# Redesigning a minibinder against a flavin reductase like domain

The target is a flavin reductase like domain-containing protein from Veillonellaceae.

Target sequence: MSFKEIPVEECGLNPFTKLTDYCIVTAGNKEKCNPMLVTWGGFGVMWRKPVASIYIRQSRFTKTILDAQDYFTLSFPPVSYKPKESYMGSHSGRDGDKFEGSGLHPYAIGDEAVGLEEADLILVCRKIYTHEMKEEFYTDKETYERWNSGRQAGNNHSIYMGEIVKVLKKC

Starting binder sequence: MSEELKQFLRYIELAIESEGEERKKYYKKALDILDKHEKDFDDFDSENLLILFKKDLSIEVLKNVREFFYKNLN

Backbone model:
């Protein structure tokens, strides 16, 4: 099975079902990458570009690669892969190769990005903007407290916004 | 560790040891604890895994949920 490039307008994603249900973020390239299960994000338009947004806590291993690399991907595998994807949500790349541990396979996209071979759809994103979501920028303090207290005190998310430069659909 | 997490993990263990309707029963009991105590579970940075757990009761998912929370108890 291979992928073909399609226009971003034809990707057919509804973020309220696809992104909030599951997807795999892979940061980095074939030399160094790490996949991570994510369920929070968004799609939109900024800078006259199609943009994907993801939210990553300061403590996540994937963030170290996101901060050092120019690209990340969002991969959307069929629902039949949920059992294998759960490995990526329960283990850290600090403790081993999550592709090997999950039985899911990296798919190199040129020299700059890696997606998930099992995906039906891959969005290739070039990072444009990142910002730590610090308490001082929350206008709703109850929301901040709800998600950033107890064990997560001080473990803020950072938003990463990337231009969707390529959309790959399994053919 | 909270009594709610202990009870959740007990139902996960029972679900892993069961099949069919019995597994579904214990899975639903674990879901009820999760729904009643969402903030306590969110405290473990488990949101992505638990959203997947809410949609899949396969043995592999149950085992990964168990492993995640046991790691975070230590």
């Amino acid at each position: 099975m291979s992928f073909k490039e399609i226009p971003v307008e034809e990707c057919g994603l509804n973020p309220f079902t696809k992104l909030t249900d599951y997807c795999i973020v892979t940061a980095g390239n074939k030399e160094k990458c790490n996949p991570m299960l994510v369920t929070w994000g968004g799609f939109g338009v900024m800078w006259r570009k199609p943009v994907a947004s993801i939210y990553i806590r300061q403590s996540r291993f994937t963030k170290t690669i996101l901060d050092a690399q120019d690209y990340f991907t969002l991969s959307f595998p069929p629902v039949s892969y949920k059992p294998k994807e759960s490995y990526m949500g329960s283990h850290s790349g600090r403790d081993g190769d999550k592709f090997e541990g999950s039985g899911l396979h990296p798919y190199a996209i040129g020299d700059e990005a890696v997606g998930l071979e099992e995906a039906d759809l891959i969005l290739v994103c070039r990072k444009i903007y990142t910002h730590e979501m610090k308490e001082e920028f929350y206008t709703d303090k109850e929301t901040y407290e709800r998600w950033n207290s107890g064990r997560q005190a001080g473990n803020n998310h950072s938003i990463y916004m990337g231009e969707i430069v390529k959309v790959l659909k399994k053919c | 560790m909270s009594e709610e997490l202990k009870q959740f993990l007990r139902y996960i263990e029972l679900a892993i040891e069961s099949e069919g309707e019995e597994r579904k029963k214990y899975y639903k009991k674990a879901l009820d604890i999760l729904d009643k105590h969402e903030k306590d579970f969110d405290d473990f940075d488990s949101e992505n895994l638990l959203i997947l757990f809410k949609k899949d009761l396969s043995i592999e998912v149950l085992k990964n949920v168990r492993e995640f929370f046991y790691k975070n108890l230590n």

All structures and effects on binding described here are computed predictions, not measurements.

## Design 1: Asp43→Leu + Asp56→Phe

The binder's Asp43, in helix 2, forms a salt bridge with target Arg151 and hydrogen bonds to its backbone. Asp56, in a binder loop, rests against target Lys82. With both made hydrophobic, predicted affinity falls sharply. The binder has no reliable placement, so contacts cannot show which change is responsible. The starting sequence remains the current lead.

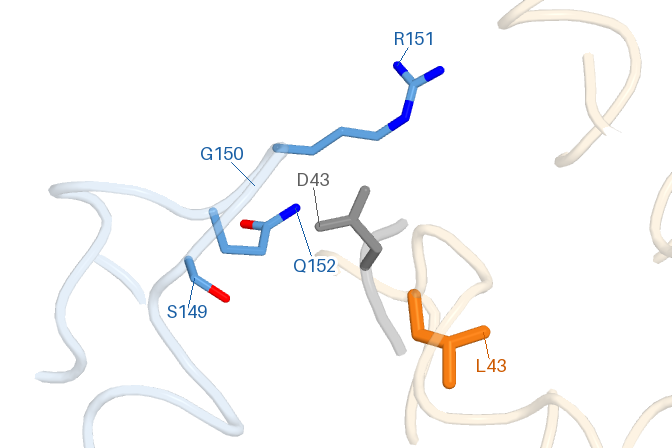
Asp43→Leu is overlaid on the earlier pose beside target Gly150, Arg151 and Gln152, with the old side chain gray, the new one orange and target residues blue. Throughout, dashed lines are the polar contacts of just the one model drawn; the text counts only contacts that most of the models share.

## Design 2: Ile51→Asn + Glu60→Ile

In binder helix 3, Ile51 lies against target Thr39, while Glu60 in helix 4 meets target Pro83. The modelled interface deteriorates. Ile60 keeps the proline contact, but Asn51 only grazes target Thr20 and Thr39. Lost hydrophobic packing may outweigh the gains elsewhere, which include a hydrogen bond from binder Asn64 to target Ser90.

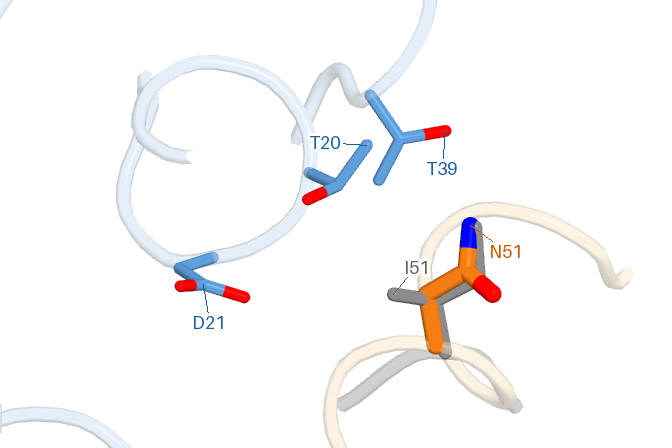
Ile51→Asn is shown with target Thr20, Asp21 and Thr39.

## Design 3: Asp43→Leu + Leu52→Ile + Asp56→Phe

The changes at the aspartates facing target Arg151 and Lys82 return, joined by one at binder Leu52, which touches target Leu37, Lys82, Glu85 and Ser86 from helix 3. This combination is predicted to weaken binding. The drop is smaller than in design 1, hinting that Ile52 helps, but the pose is too uncertain to say how.

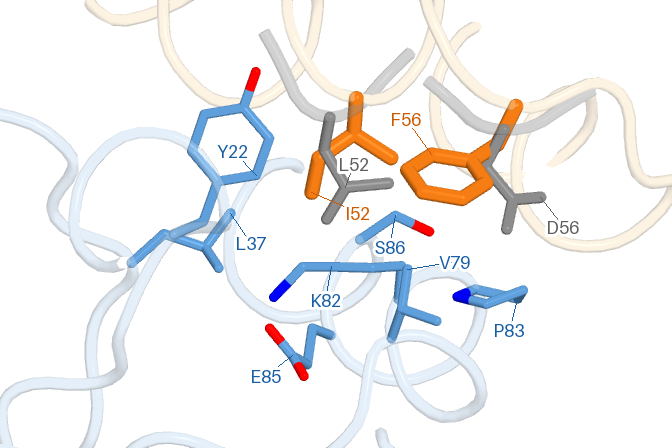
Leu52→Ile + Asp56→Phe appear among target Tyr22, Leu37, Val79, Lys82 and Pro83.

## Design 4: Asp42→Ala + Asp45→Glu

Binder Asp42, in helix 2, pairs with target Arg146 and touches Trp147. In the following binder loop, Asp45 forms salt bridges with target Arg57 and Arg60. Predicted affinity falls steeply, and no dependable pose emerges. Alanine removes a charge and glutamate holds one farther from the backbone, so either could upset the pairing with these arginines.

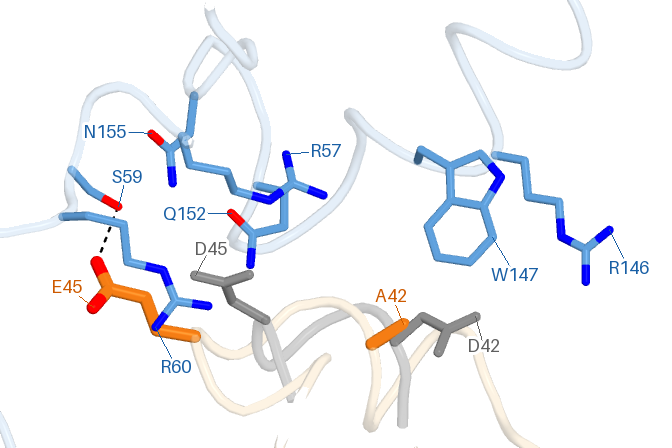
Asp42→Ala + Asp45→Glu are drawn with target Arg57, Arg60, Arg146 and Trp147.

## Design 5: Asn48→Val + Phe68→Asn

Asn48, early in binder helix 3, lies along target Leu37, Val38 and Thr39, hydrogen bonding to that stretch. Phe68 in helix 4 covers target Ser90. The modelled interface deteriorates badly, leaving the binder's position unresolved. Branched valine may fit poorly here, or the aromatic ring may be missed.

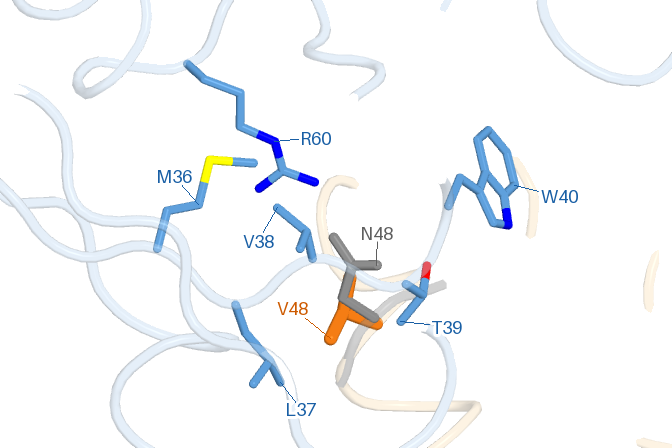
Asn48→Val is shown beside target Leu37, Val38 and Thr39.

## Design 6: Lys39→Arg + Asn48→Pro + Leu52→Ile

Binder Lys39, in helix 2, touches target Arg146. Asn48 hydrogen bonds to target Leu37 and Thr39, and Leu52 sits between target Leu37 and the helix bearing Lys82. Predicted affinity rises, and this design becomes the current lead.

Pro48 keeps the asparagine's packing without its hydrogen bonds, Ile52 exchanges target Leu37 for Tyr22, and binder Glu47 gains a hydrogen bond to target Trp40. Proline is often comfortable in a helix's first turn and may steady this one. Arg39 brings a like charge close to target Arg146, and binder Asp43 loses its salt bridge, so not every change need be helping.

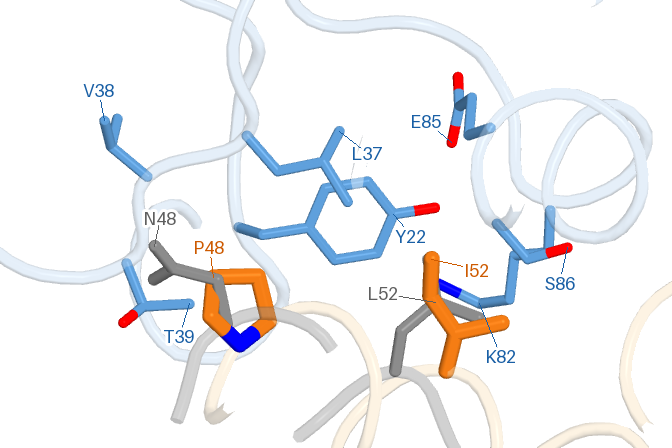
Asn48→Pro + Leu52→Ile appear with target Tyr22, Leu37, Val38, Thr39 and Lys82.

## Design 7: Asp42→Trp + Asp45→Gln + Ile51→Tyr

In the current lead, Asp42 pairs with target Arg146, Asp45 pairs with target Arg57 and Arg60, and Ile51 touches target Thr39. Replacing them is predicted to weaken binding greatly. Trp42 hardly reaches the target, Gln45 offers hydrogen bonds to target Ser59 and Arg60 in place of salt bridges, and Tyr51 still meets Thr39. Removing negative charge opposite the arginines is the likeliest cost.

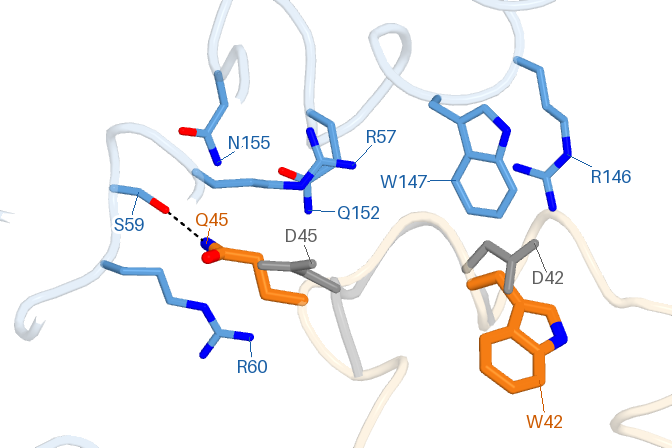
Asp42→Trp + Asp45→Gln are shown with target Arg57, Ser59, Arg60, Arg146 and Trp147.

## Design 8: Asp45→Pro + Asp56→Leu

Both changes lie in binder loops, where Asp45 engages target Arg57 and Arg60 and Asp56 now touches target Pro83. There is a large fall in predicted affinity, with no trustworthy pose. Proline cannot form salt bridges and restricts the backbone, making position 45 the stronger suspect, though it is not tested alone.

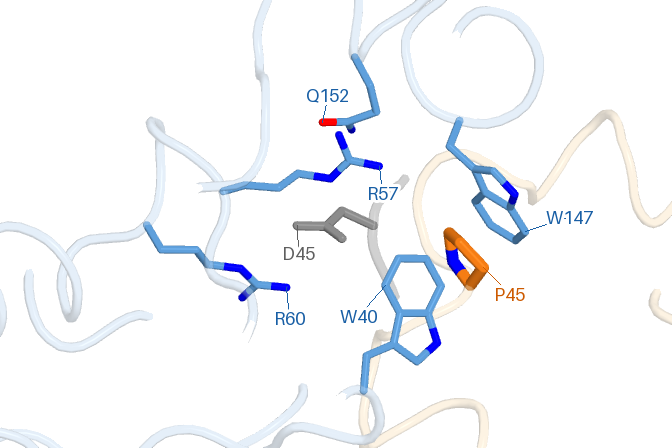
Asp45→Pro is overlaid on the earlier pose near target Trp40, Arg57 and Arg60.

## Design 9: Asp42→Leu + Glu60→Ala

Binder Asp42 contacts target Arg146 and Trp147, and binder Glu60 leans on target Pro83. Without these acids, the modelled interface deteriorates. Leu42 still meets the tryptophan and Ala60 the proline, but the salt bridge is gone, as is the packing of binder Glu47 against target Trp40. Nonpolar contact at position 42 seems a poor substitute for charge.

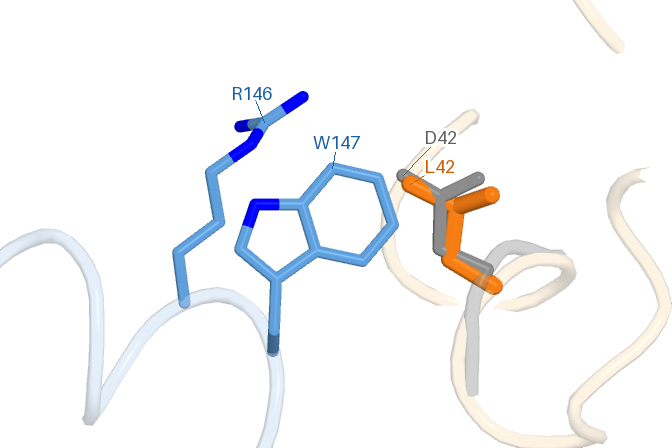
Asp42→Leu is drawn beside target Arg146 and Trp147.

## Design 10: Asp43→Leu + Glu47→Ile

Binder Asp43 lies along target Gly150 and Arg151, while Glu47 in helix 3 hydrogen bonds to target Trp40. The pair of changes is predicted to strengthen binding, and both are carried forward.

Leu43 now rests against target Trp147 and Gln152, keeping its backbone hydrogen bond to the latter, and Ile47 spans target Trp40 and Trp147. Together they plausibly form a hydrophobic patch over the tryptophans. Leu43 also appears in designs 1 and 3, but there it lacks Ile47 and replaces an aspartate that still has its salt bridge.

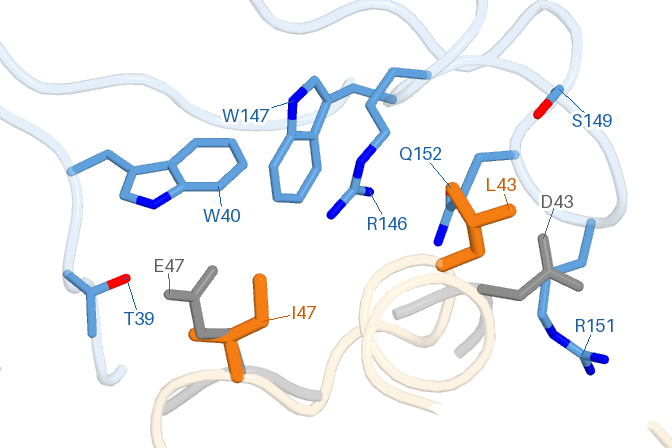
Asp43→Leu + Glu47→Ile appear with target Trp40, Trp147, Arg151 and Gln152.

## Design 11: Phe44→Trp + Glu60→Phe

Phe44, at the end of binder helix 2, lies against target Arg151, and binder Glu60 against target Pro83. Predicted affinity falls far below that of the current lead. The larger side chains may crowd the interface, but without a credible pose this remains a guess.

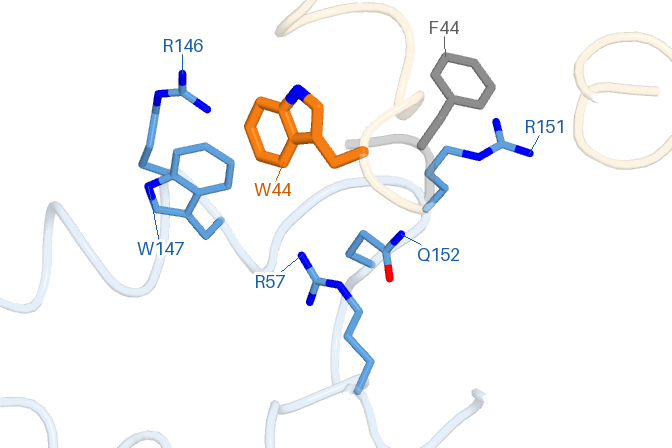
Phe44→Trp is overlaid on the earlier pose near target Trp147, Arg151 and Gln152.

## Design 12: Pro48→Met + Ile52→Thr

Binder Pro48 covers target Leu37, Val38 and Thr39. One helical turn later, Ile52 meets target Tyr22, Lys82, Glu85 and Ser86. The modelled interface deteriorates severely, and the binder cannot be placed reliably. Methionine is long and flexible, and threonine is smaller and more polar than isoleucine, so either may spoil a close fit.

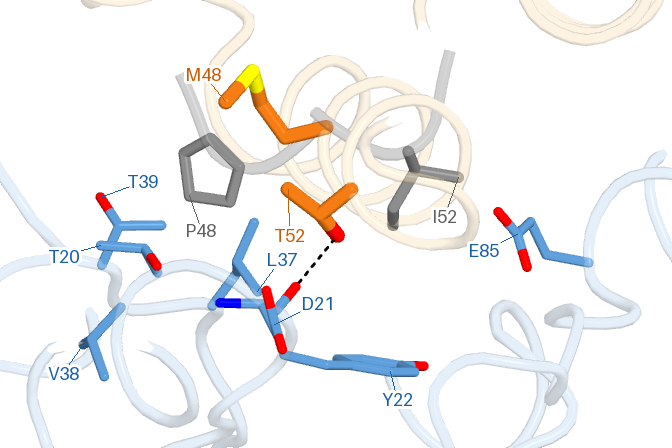
Pro48→Met + Ile52→Thr are shown among target Tyr22, Leu37, Val38, Thr39 and Glu85.

## Design 13: Pro48→Asn + Asn64→Ala

Binder Pro48, facing target Leu37 to Thr39, reverts to asparagine. Asn64 in helix 4 hydrogen bonds to target Ser86 and touches Tyr87. Together the changes are predicted to weaken binding markedly, with no settled pose. Proline's rigidity may be missed, but so may the hydrogen bond that Ala64 cannot make.

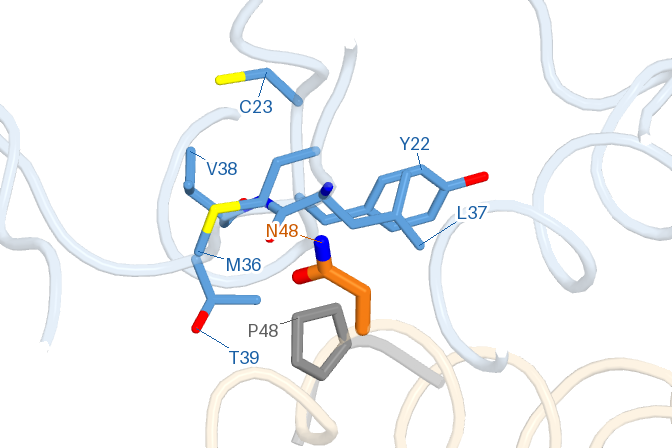
Pro48→Asn is overlaid on the earlier pose beside target Tyr22, Leu37, Val38 and Thr39.

## Design 14: Ser46→Ala + Asp56→Phe

Ser46 begins binder helix 3 and has no lasting target contact, while binder Asp56 touches target Pro83. The modelled interface improves, making this the current lead.

Phe56 spreads across target Val79, Lys82 and Pro83, whose nonpolar surfaces, including the lysine's carbon chain, probably suit an aromatic ring. Binder Pro48 also reaches target Tyr22. Ala46 stays off the target but could help by favoring the helix. All the changes of design 3 are now present, which suggests that their value depends on the surrounding sequence.

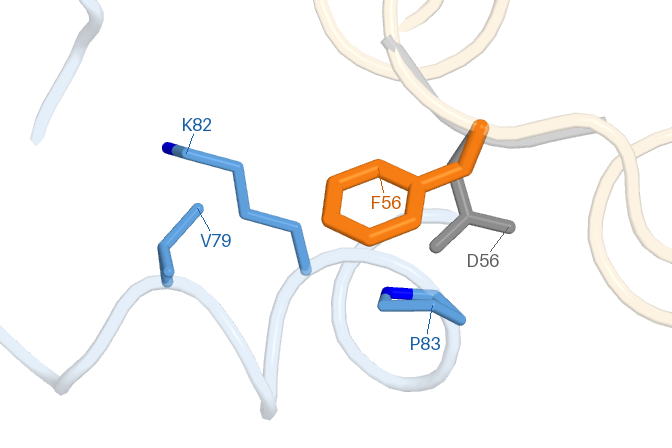
Asp56→Phe is drawn with target Val79, Lys82 and Pro83.

## Design 15: Ile12→Leu + Glu60→Ile + Asn72→Gln

Ile12, in binder helix 1, makes no consistent target contact. In helix 4, Glu60 touches target Pro83 and Lys84, and Asn72 hydrogen bonds to target Arg151. Predicted affinity falls heavily, and the pose becomes uncertain. A longer amide might miss the arginine, though losing the glutamate or disturbing the binder's own packing could also matter.

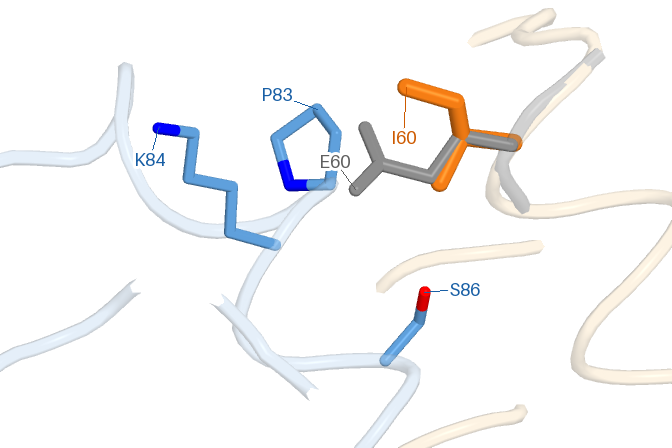
Glu60→Ile is overlaid on the earlier pose near target Pro83, Lys84 and Ser86.

## Design 16: Gln7→Glu + Ser58→Asp

Gln7 in binder helix 1 has no regular partner on the target, and the loop residue Ser58 only brushes target Pro83. Predicted affinity is essentially unchanged, so the current lead stays. Asp58 settles against that proline and binder Val61 reaches target Ser86, but binder Glu60 loses its packing and Ile47 leaves target Trp40. The gains and losses appear to cancel.

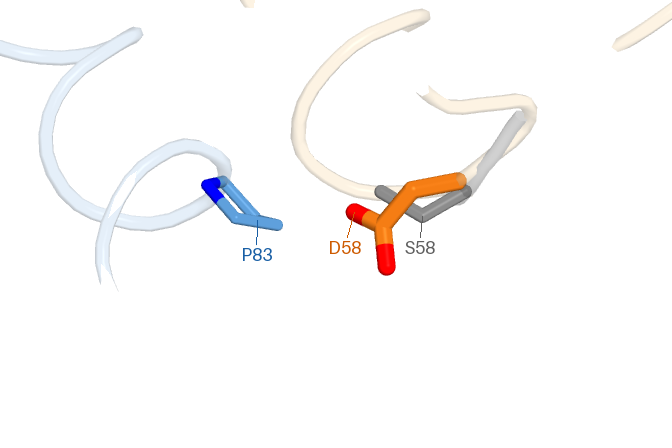
Ser58→Asp is shown beside target Pro83.

## Design 17: Lys55→Ala + Lys71→Arg

Binder Lys55, in helix 3, forms a salt bridge with target Asp21, while Lys71 in helix 4 skims target Ser90. The modelled interface holds about level, and neither change is kept. Ala55 gives up the salt bridge, Arg71 hydrogen bonds to the backbone of target Ser90, and binder Ile47 again leaves target Trp40. Either the bridge contributes little or the new bond compensates.

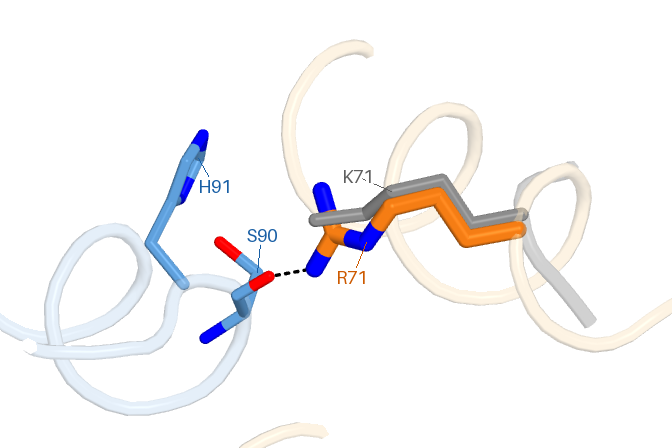
Lys71→Arg appears with target Ser90 and His91.

## The final design

Design 14 is the best overall, with predicted affinity far above that of the start. It carries Lys39→Arg + Asp43→Leu + Ser46→Ala + Glu47→Ile + Asn48→Pro + Leu52→Ile + Asp56→Phe.

Final binder sequence: MSEELKQFLRYIELAIESEGEERKKYYKKALDILDKHERDFDLFDAIPLLIIFKKFLSIEVLKNVREFFYKNLN

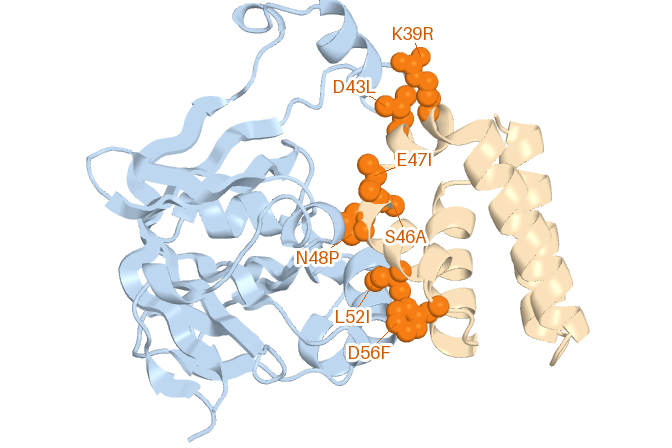
The whole final complex shows the target in pale blue and the binder in pale orange, with side chains that differ from the start as orange spheres.

## What this target wants from a binder

The predictions favor hydrophobic packing supported by well-placed charges, although each preference is inferred from changes made in groups. The favored binder sets Leu43 and Ile47 against the target's Trp40 and Trp147 patch, compact Pro48 against target Tyr22, Leu37 and Val38, and Ile52 between target Tyr22 and the Lys82 helix. With those in place, an aromatic ring at binder position 56 suits target Val79, Lys82 and Pro83.

The predictions also favor keeping binder Asp42 opposite target Arg146, and Asp45 opposite target Arg57 and Arg60. Every design that alters either fares worse, as does every design that replaces binder Phe44, Ile51, Glu60, Asn64, Phe68 or Asn72. Binder positions 7, 55, 58 and 71 look more tolerant. Above all, the modelled results argue against removing the acids at binder positions 42 and 45, or putting polar or long, flexible side chains into the packed face of helix 3 at positions 48, 51 and 52.